Interviewer: How does a nanobody grip a largely helical surface where hydrophobic side chains lie among lysines, arginine and other polar groups? Our target is the addiction module toxin RelE from Candidatus Pacearchaeota.

Target sequence: MSHKVIWSKKSLDFLNKLEPFVSKRIVKYVREFSENPRAREFKRLKGESAFRLRAGNYRIIFDFDSKNQQIQIIGIGHRKNIYK

Starting nanobody: QVQLQESGGGLVQAGGSLRLSCAASGRTSDLDAIGWFRQAPGKEREFVAAISWSGGSTKYVDSVKGRFTISRDNSKNTVYLEMNSLKPEDTAVYYCGALPTSLLRLVGVDLVVYWGQGTQVTVSS

A model of the two together, with the target as the first chain:
Amino acid sequence: MSHKVIWSKKSLDFLNKLEPFVSKRIVKYVREFSENPRAREFKRLKGESAFRLRAGNYRIIFDFDSKNQQIQIIGIGHRKNIYK
Amino acid sequence: QVQLQESGGGLVQAGGSLRLSCAASGRTSDLDAIGWFRQAPGKEREFVAAISWSGGSTKYVDSVKGRFTISRDNSKNTVYLEMNSLKPEDTAVYYCGALPTSLLRLVGVDLVVYWGQGTQVTVSS
């Protein structure tokens, strides 16, 4: 079931700081996720209503709004573990 | 919900002009921009121009700079694309799309949340 993607200002600002190729790939990955959420692994964040989706070296924090069939992108961050 | 309706397409001779309109119903604060996109036969849909509702900032693809002008009328929730000095390579179906931002590096087809139905522009040589 397809969902509309709603991007927070914070997530868009993060994307705008990345290399254009990287930000375009993340945007495409999220759009594809929204079309078939079962095709990707995601986890609920402990103690919160939000979820985490892994997109390569990045984590995408989002909420499901089932009532309005929306995926709300709250934030994006780089995986901290890559430097270990 | 946002609904978008394009109008103003048609047949025009090379060197001619057309003005496209994109009427938006239901604009929301989290969809701060309208973009124009086009799709020629056998090609992928591509970005043409975008404008923000709040700031009026604009972006154009290089191939239309100096020939196309995007503008907005916030009181009518309408965005316009004035197309001058039209060339046969401008022939395409033109779509408007609602975007969460007009930040220049992010605008593209994958960021569009709502699409219009499209309007045909045909430029004869």

Designer: It has to cover nonpolar surface while leaving polar groups a partner or access to water. The starting design makes contact through its CDR3 loop. Every structure and binding outcome here comes from computation, not experiment. Numbering is sequential along each chain, and each trial is compared with the best design so far, the template.

Interviewer: What does Leu103Ser do?

Designer: Leu103, in CDR3, rests against target Asn16. With serine, predicted binding is reduced. No reliable bound arrangement emerges, but serine may be too small to cover that patch.

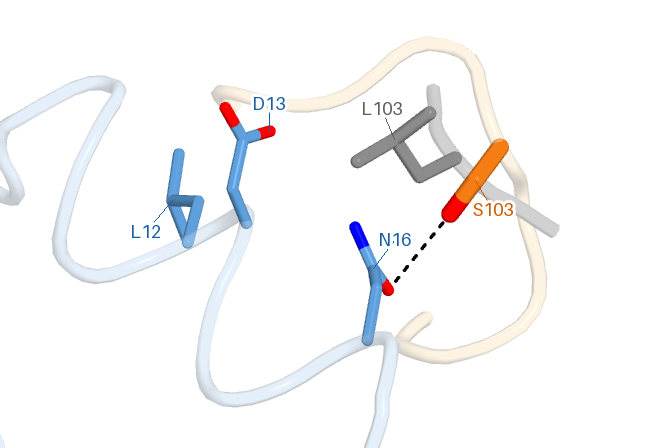
Leu103Ser is shown near target Leu12, Asp13 and Asn16, with the old side chain gray, the new one orange and target residues blue. Each close-up shows one of several predicted models, with close polar atoms joined by dashes; some don't hold up in repeat predictions, and the text doesn't count them.

Interviewer: And Asp110Gln, further along the loop?

Designer: Asp110 lies against target Lys28 and forms a salt bridge with Arg31. The change reduces predicted binding. Glutamine's placement is uncertain, though a neutral amide cannot replace that charge pairing, which probably matters.

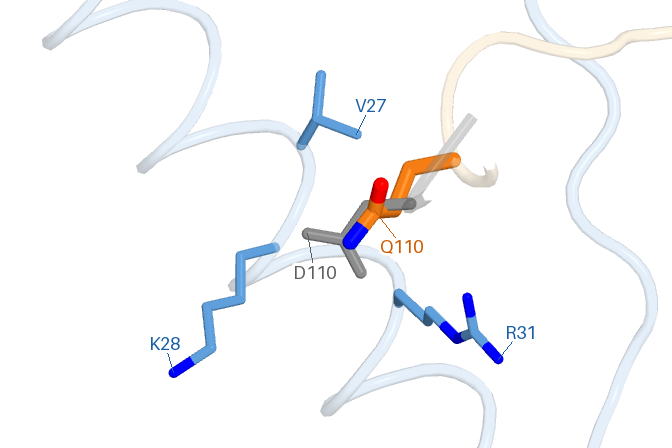
Asp110Gln appears beside target Val27, Lys28 and Arg31.

Interviewer: What about Pro100Lys with Arg105Tyr?

Designer: In CDR3, Pro100 touches target Leu12, while Arg105 hydrogen-bonds to the target backbone at Asn16 and Leu18 and leans on Pro20. Predicted binding is reduced, with no dependable geometry. Losing either proline's rigidity or arginine's hydrogen bonds could be responsible.

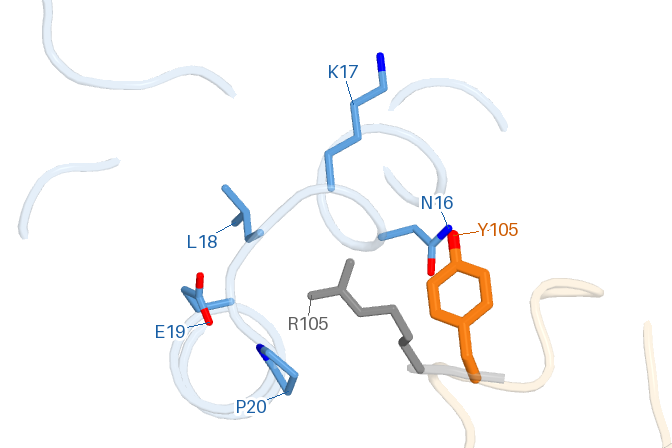
Arg105Tyr is overlaid on the template's pose near target Asn16, Leu18 and Pro20.

Interviewer: How does Leu111Trp fare?

Designer: CDR3's Leu111 sits against target Trp7 and Val27. Tryptophan brings reduced predicted binding. Its contacts are unresolved, but the indole may be too bulky there.

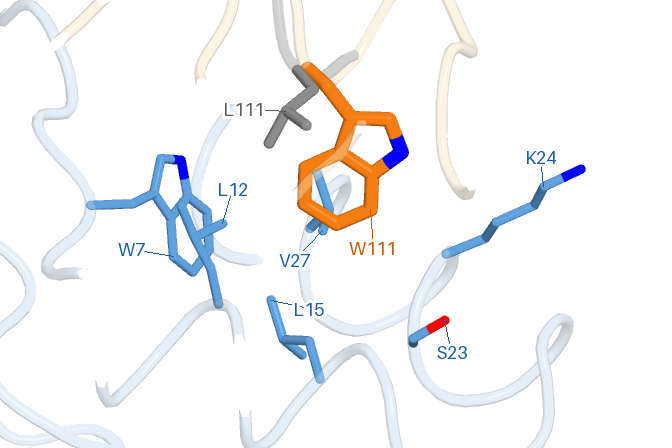
Leu111Trp is superimposed on the template's pose beside target Trp7, Leu12 and Val27.

Interviewer: Suppose Arg105Gln comes with Leu111Pro?

Designer: The arginine bonds to the target backbone, and the leucine covers target Trp7 and Val27. Predicted binding is reduced for the pair, and the complex is poorly defined. Glutamine's shorter reach or proline's constraint on the loop might explain it.

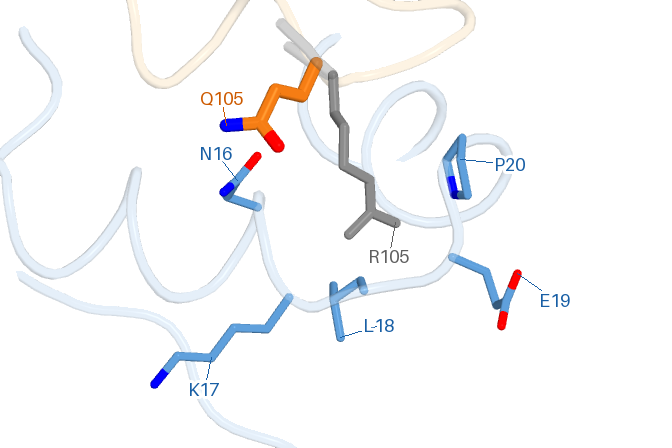
Arg105Gln is laid over the template's pose near target Asn16, Leu18 and Pro20.

Interviewer: What happens with Tyr114Gln?

Designer: Tyr114, at the end of CDR3, touches target Lys4. Predicted binding is improved, and this becomes the template. Glutamine has no lasting partner, and the nanobody's Val113 loses its backbone hydrogen bond to Lys4, so the contacts don't explain the gain.

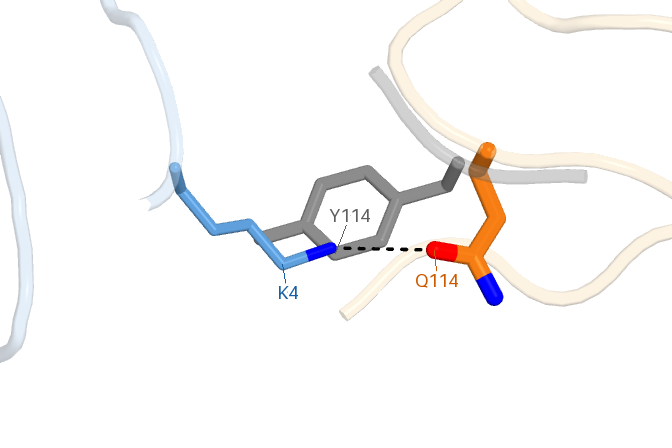
Tyr114Gln is shown with target Lys4.

Interviewer: And Arg105Lys?

Designer: Arg105 here hydrogen-bonds to target Asn16 and to the backbone at Asn16 and Leu18. Predicted binding is essentially unchanged, so the template keeps arginine. Lysine preserves both bonds to the backbone and lies against Asn16 and Pro20, suggesting that either long, positive donor serves.

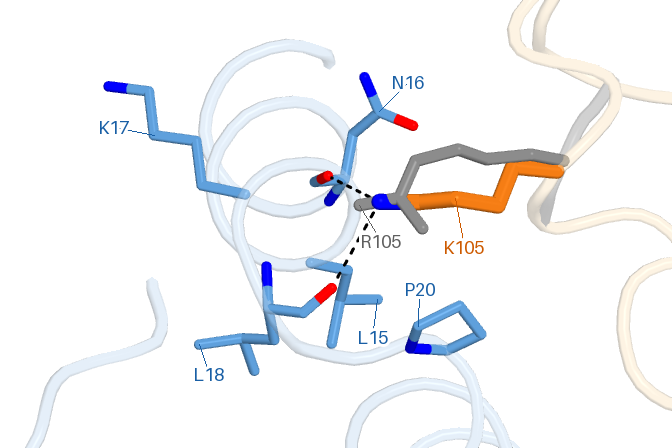
Arg105Lys appears with target Asn16, Leu18 and Pro20.

Interviewer: What of Thr101Ser, Leu106Ile, Leu111Arg and Val113Ile together?

Designer: All are in CDR3. Thr101 meets target Leu12, Leu106 covers Leu12, Leu15 and Asn16, Leu111 touches Trp7 and Val27, and Val113 grazes Lys4 and Val5. Predicted binding is greatly reduced, with no trustworthy placement. Arginine's charge on a hydrophobic patch is one suspect, but the trial doesn't isolate it.

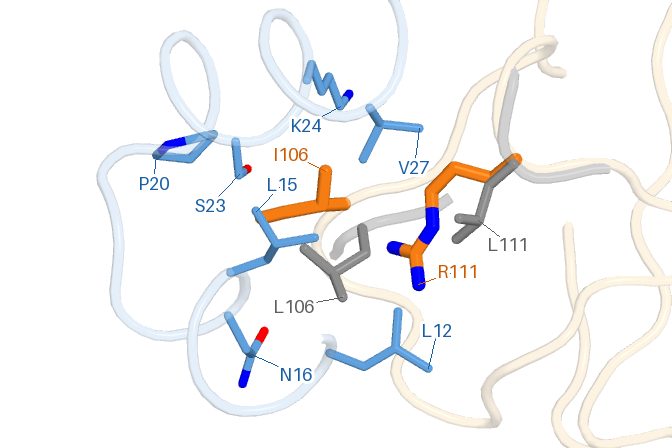
Leu106Ile and Leu111Arg are overlaid on the template's pose near target Leu12, Leu15 and Val27.

Interviewer: And Arg105Lys, Leu106Phe, Gly108Asp and Leu111Ile?

Designer: Arg105 holds the target backbone, the leucines cover the patch around target Leu12 and Val27, and Gly108, also in CDR3, has no regular partner. The combination improves predicted binding and becomes the template.

The nanobody shifts. Phe106 spans target Leu15, Pro20, Ser23, Lys24 and Val27, and its backbone bonds to Asn16. Asp108 forms a salt bridge with target Lys24, Ile111 touches Trp7, Leu12 and Val27, and Lys105 bonds to Asn16 and Leu18. Elsewhere, the nanobody's Asp32 pairs with target Lys9 and its Leu103 reaches Asp13, while its Lys59 escapes the like charge of Lys24 and its Asp110 leaves Lys28. Broader packing and better charge matching probably help, though no single change can take the credit.

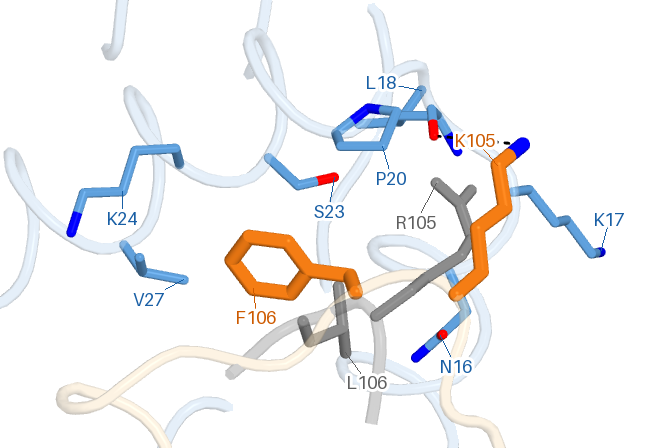
Leu106Phe and Arg105Lys are shown among target Asn16, Leu18, Pro20, Lys24 and Val27.

Interviewer: What follows from Asp110Trp with Ile111Arg?

Designer: Asp110 touches target Val27 and pairs with Arg31, and Ile111 covers Trp7, Leu12 and Val27. Predicted binding is sharply reduced. Without a credible pose, I can only infer a cost from removing the salt bridge or putting charge against nonpolar surface.

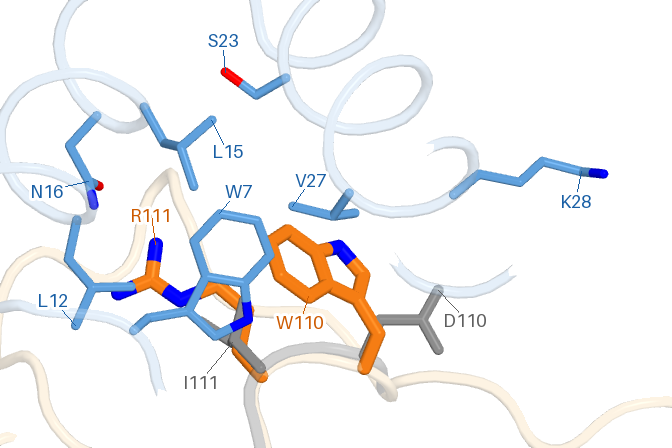
Asp110Trp and Ile111Arg are superimposed on the template's pose near target Trp7, Val27 and Lys28.

Interviewer: How about Asp32Tyr, Thr101Glu, Leu103Tyr and Phe106Tyr?

Designer: Asp32, in CDR1, pairs with target Lys9. Thr101 touches target Leu12, Leu103 meets Asp13 and Asn16, and Phe106 lies between Leu15 and Val27. Together the changes leave predicted binding much reduced and the arrangement unclear. Glutamate might repel target Asp13, or the tyrosines might fit poorly.

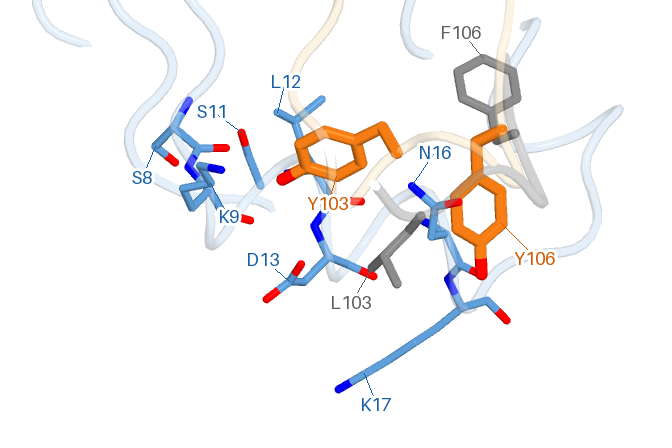
Leu103Tyr and Phe106Tyr are laid over the template's pose near target Leu12, Asp13 and Asn16.

Interviewer: What does Phe106Ser do alone?

Designer: Phe106 covers target Leu15, Pro20, Ser23, Lys24 and Val27. Predicted binding is greatly reduced. Serine's contacts can't be assigned, but losing the ring's broad nonpolar surface is the likely cause.

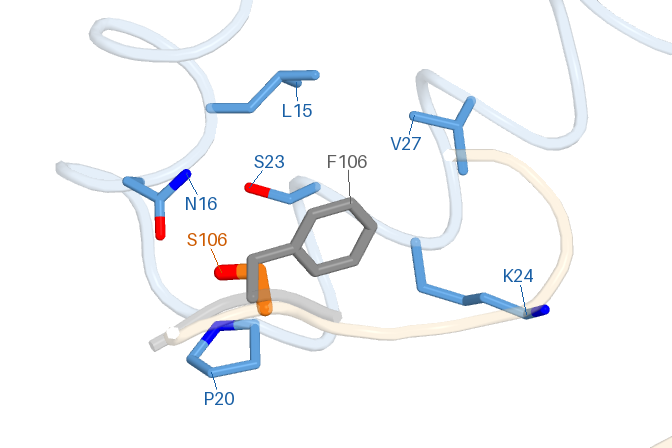
Phe106Ser is overlaid on the template's pose beside target Leu15, Pro20 and Val27.

Interviewer: And Asp32Gly with Ser54Lys?

Designer: Asp32 has its salt bridge to target Lys9, while Ser54, in CDR2, makes no persistent contact. Predicted binding is improved, and both changes enter the template. Neither new residue holds onto the target, but Pro100 now touches target Lys9, Thr101 hydrogen-bonds to Asp13, and Lys105 rests against Asn16. The benefit may be indirect, through CDR3 settling differently.

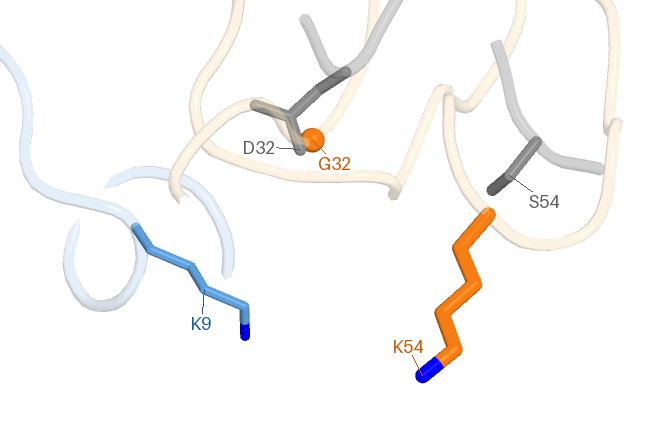
Asp32Gly and Ser54Lys are shown with target Lys9.

Interviewer: What if Gln114Tyr restores the original residue?

Designer: Gln114 only brushes target Lys4. The reversal leaves predicted binding about unchanged, so glutamine stays. Tyrosine finds no stable contact, and glutamine's earlier advantage seems to depend on the surrounding design.

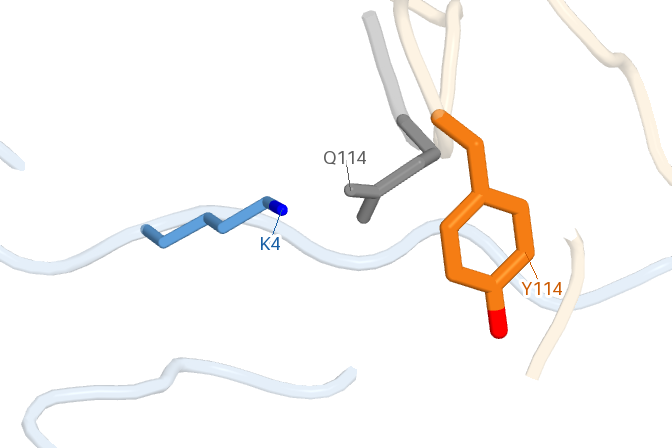
Gln114Tyr appears with target Lys4.

Interviewer: What about Pro100Ile, Thr101Ser, Leu103Phe and Ile111Met?

Designer: Pro100, Thr101 and Leu103 line the target helix along Lys9, Leu12, Asp13 and Asn16, while Ile111 meets Trp7, Leu12 and Val27. Predicted binding is strongly reduced, with no well-defined complex. These positions may need particular shapes, although the individual effects can't be separated.

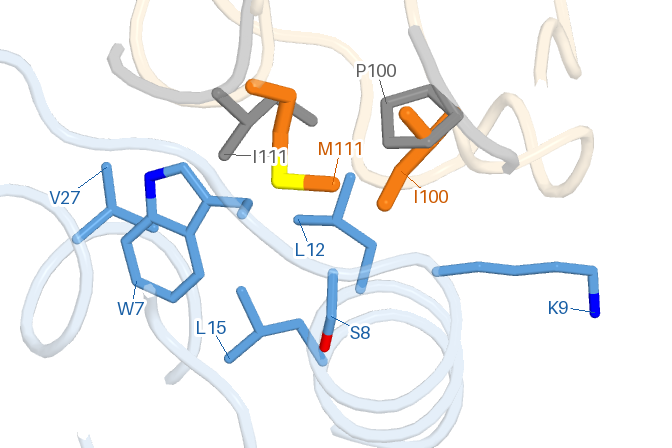
Pro100Ile and Ile111Met are superimposed on the template's pose near target Trp7, Lys9, Leu12 and Val27.

Interviewer: And Phe106Leu, Asp110Ala, Ile111Leu and Val113Tyr?

Designer: Phe106 and Ile111 cover the hydrophobic patch, Asp110 pairs with target Arg31 and bonds through its backbone to Trp7, and Val113 skims the strand around Ile6. Predicted binding is heavily reduced.

The nanobody moves, and both leucines resume their starting contacts. Ala110 touches target Val27 and makes a backbone hydrogen bond to Arg31, while Tyr113 has no steady partner. Lys105 gains a bond to the backbone of target Asn16, but Pro100 loses Lys9, and Thr101 and Leu103 lose Asp13. Narrower packing and the missing salt bridge plausibly contribute.

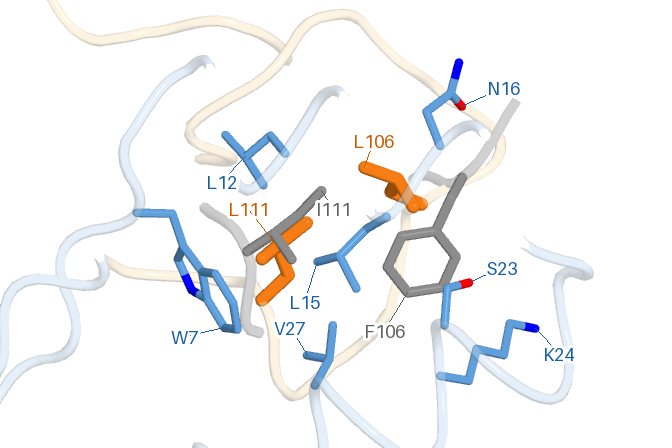
Phe106Leu and Ile111Leu are shown among target Trp7, Leu12, Leu15 and Val27.

Interviewer: What does Asp108Leu do?

Designer: Asp108 lies against target Lys24 in a salt bridge. With leucine, predicted binding is greatly reduced. It touches target Lys24 and Val27, but Phe106 loses Pro20 and Ile111 loses Val27. It probably gives up the charge pair while disturbing its neighbors' fit.

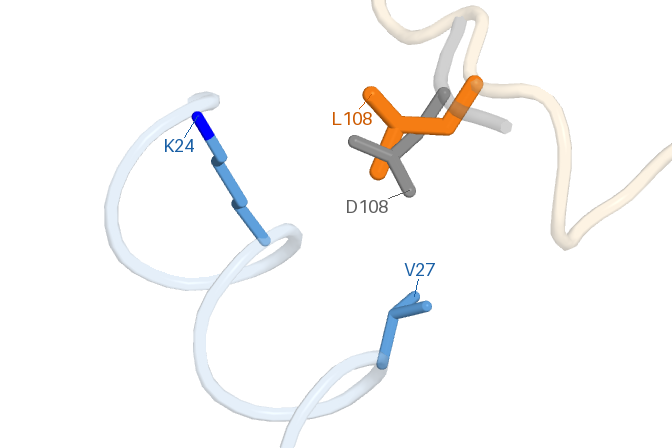
Asp108Leu appears beside target Lys24 and Val27.

Interviewer: Which design comes out best overall?

Designer: The one carrying Asp32Gly, Ser54Lys, Arg105Lys, Leu106Phe, Gly108Asp, Leu111Ile and Tyr114Gln. Its predicted binding is greatly improved over the start, with moderate confidence in the modelled interface.

Final sequence: QVQLQESGGGLVQAGGSLRLSCAASGRTSDLGAIGWFRQAPGKEREFVAAISWKGGSTKYVDSVKGRFTISRDNSKNTVYLEMNSLKPEDTAVYYCGALPTSLLKFVDVDIVVQWGQGTQVTVSS

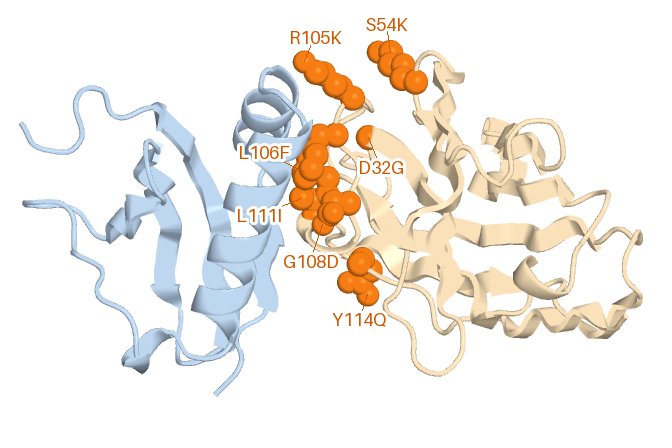
The whole final complex shows the target in pale blue and the nanobody in pale orange, with side chains that differ from the start as orange spheres.

Interviewer: So what does this target want from a binder?

Designer: The predictions favor a CDR3 with a fitted hydrophobic center and polar partners around it. Phe106 supplies a broad ring between target Leu15, Pro20 and Val27, and Ile111 a medium-sized aliphatic group against Trp7, Leu12 and Val27. Aspartates at 108 and 110 answer target Lys24 and Arg31. Lysine or arginine at 105 reaches the target backbone, while Pro100, Thr101 and Leu103 follow the helix, with threonine bonding to target Asp13.

They disfavor shrinking 103 or 106 to serine, neutralizing either aspartate, and putting tryptophan at 111. Arginine or proline at 111 also looks unfavorable, though that evidence comes only from combined changes.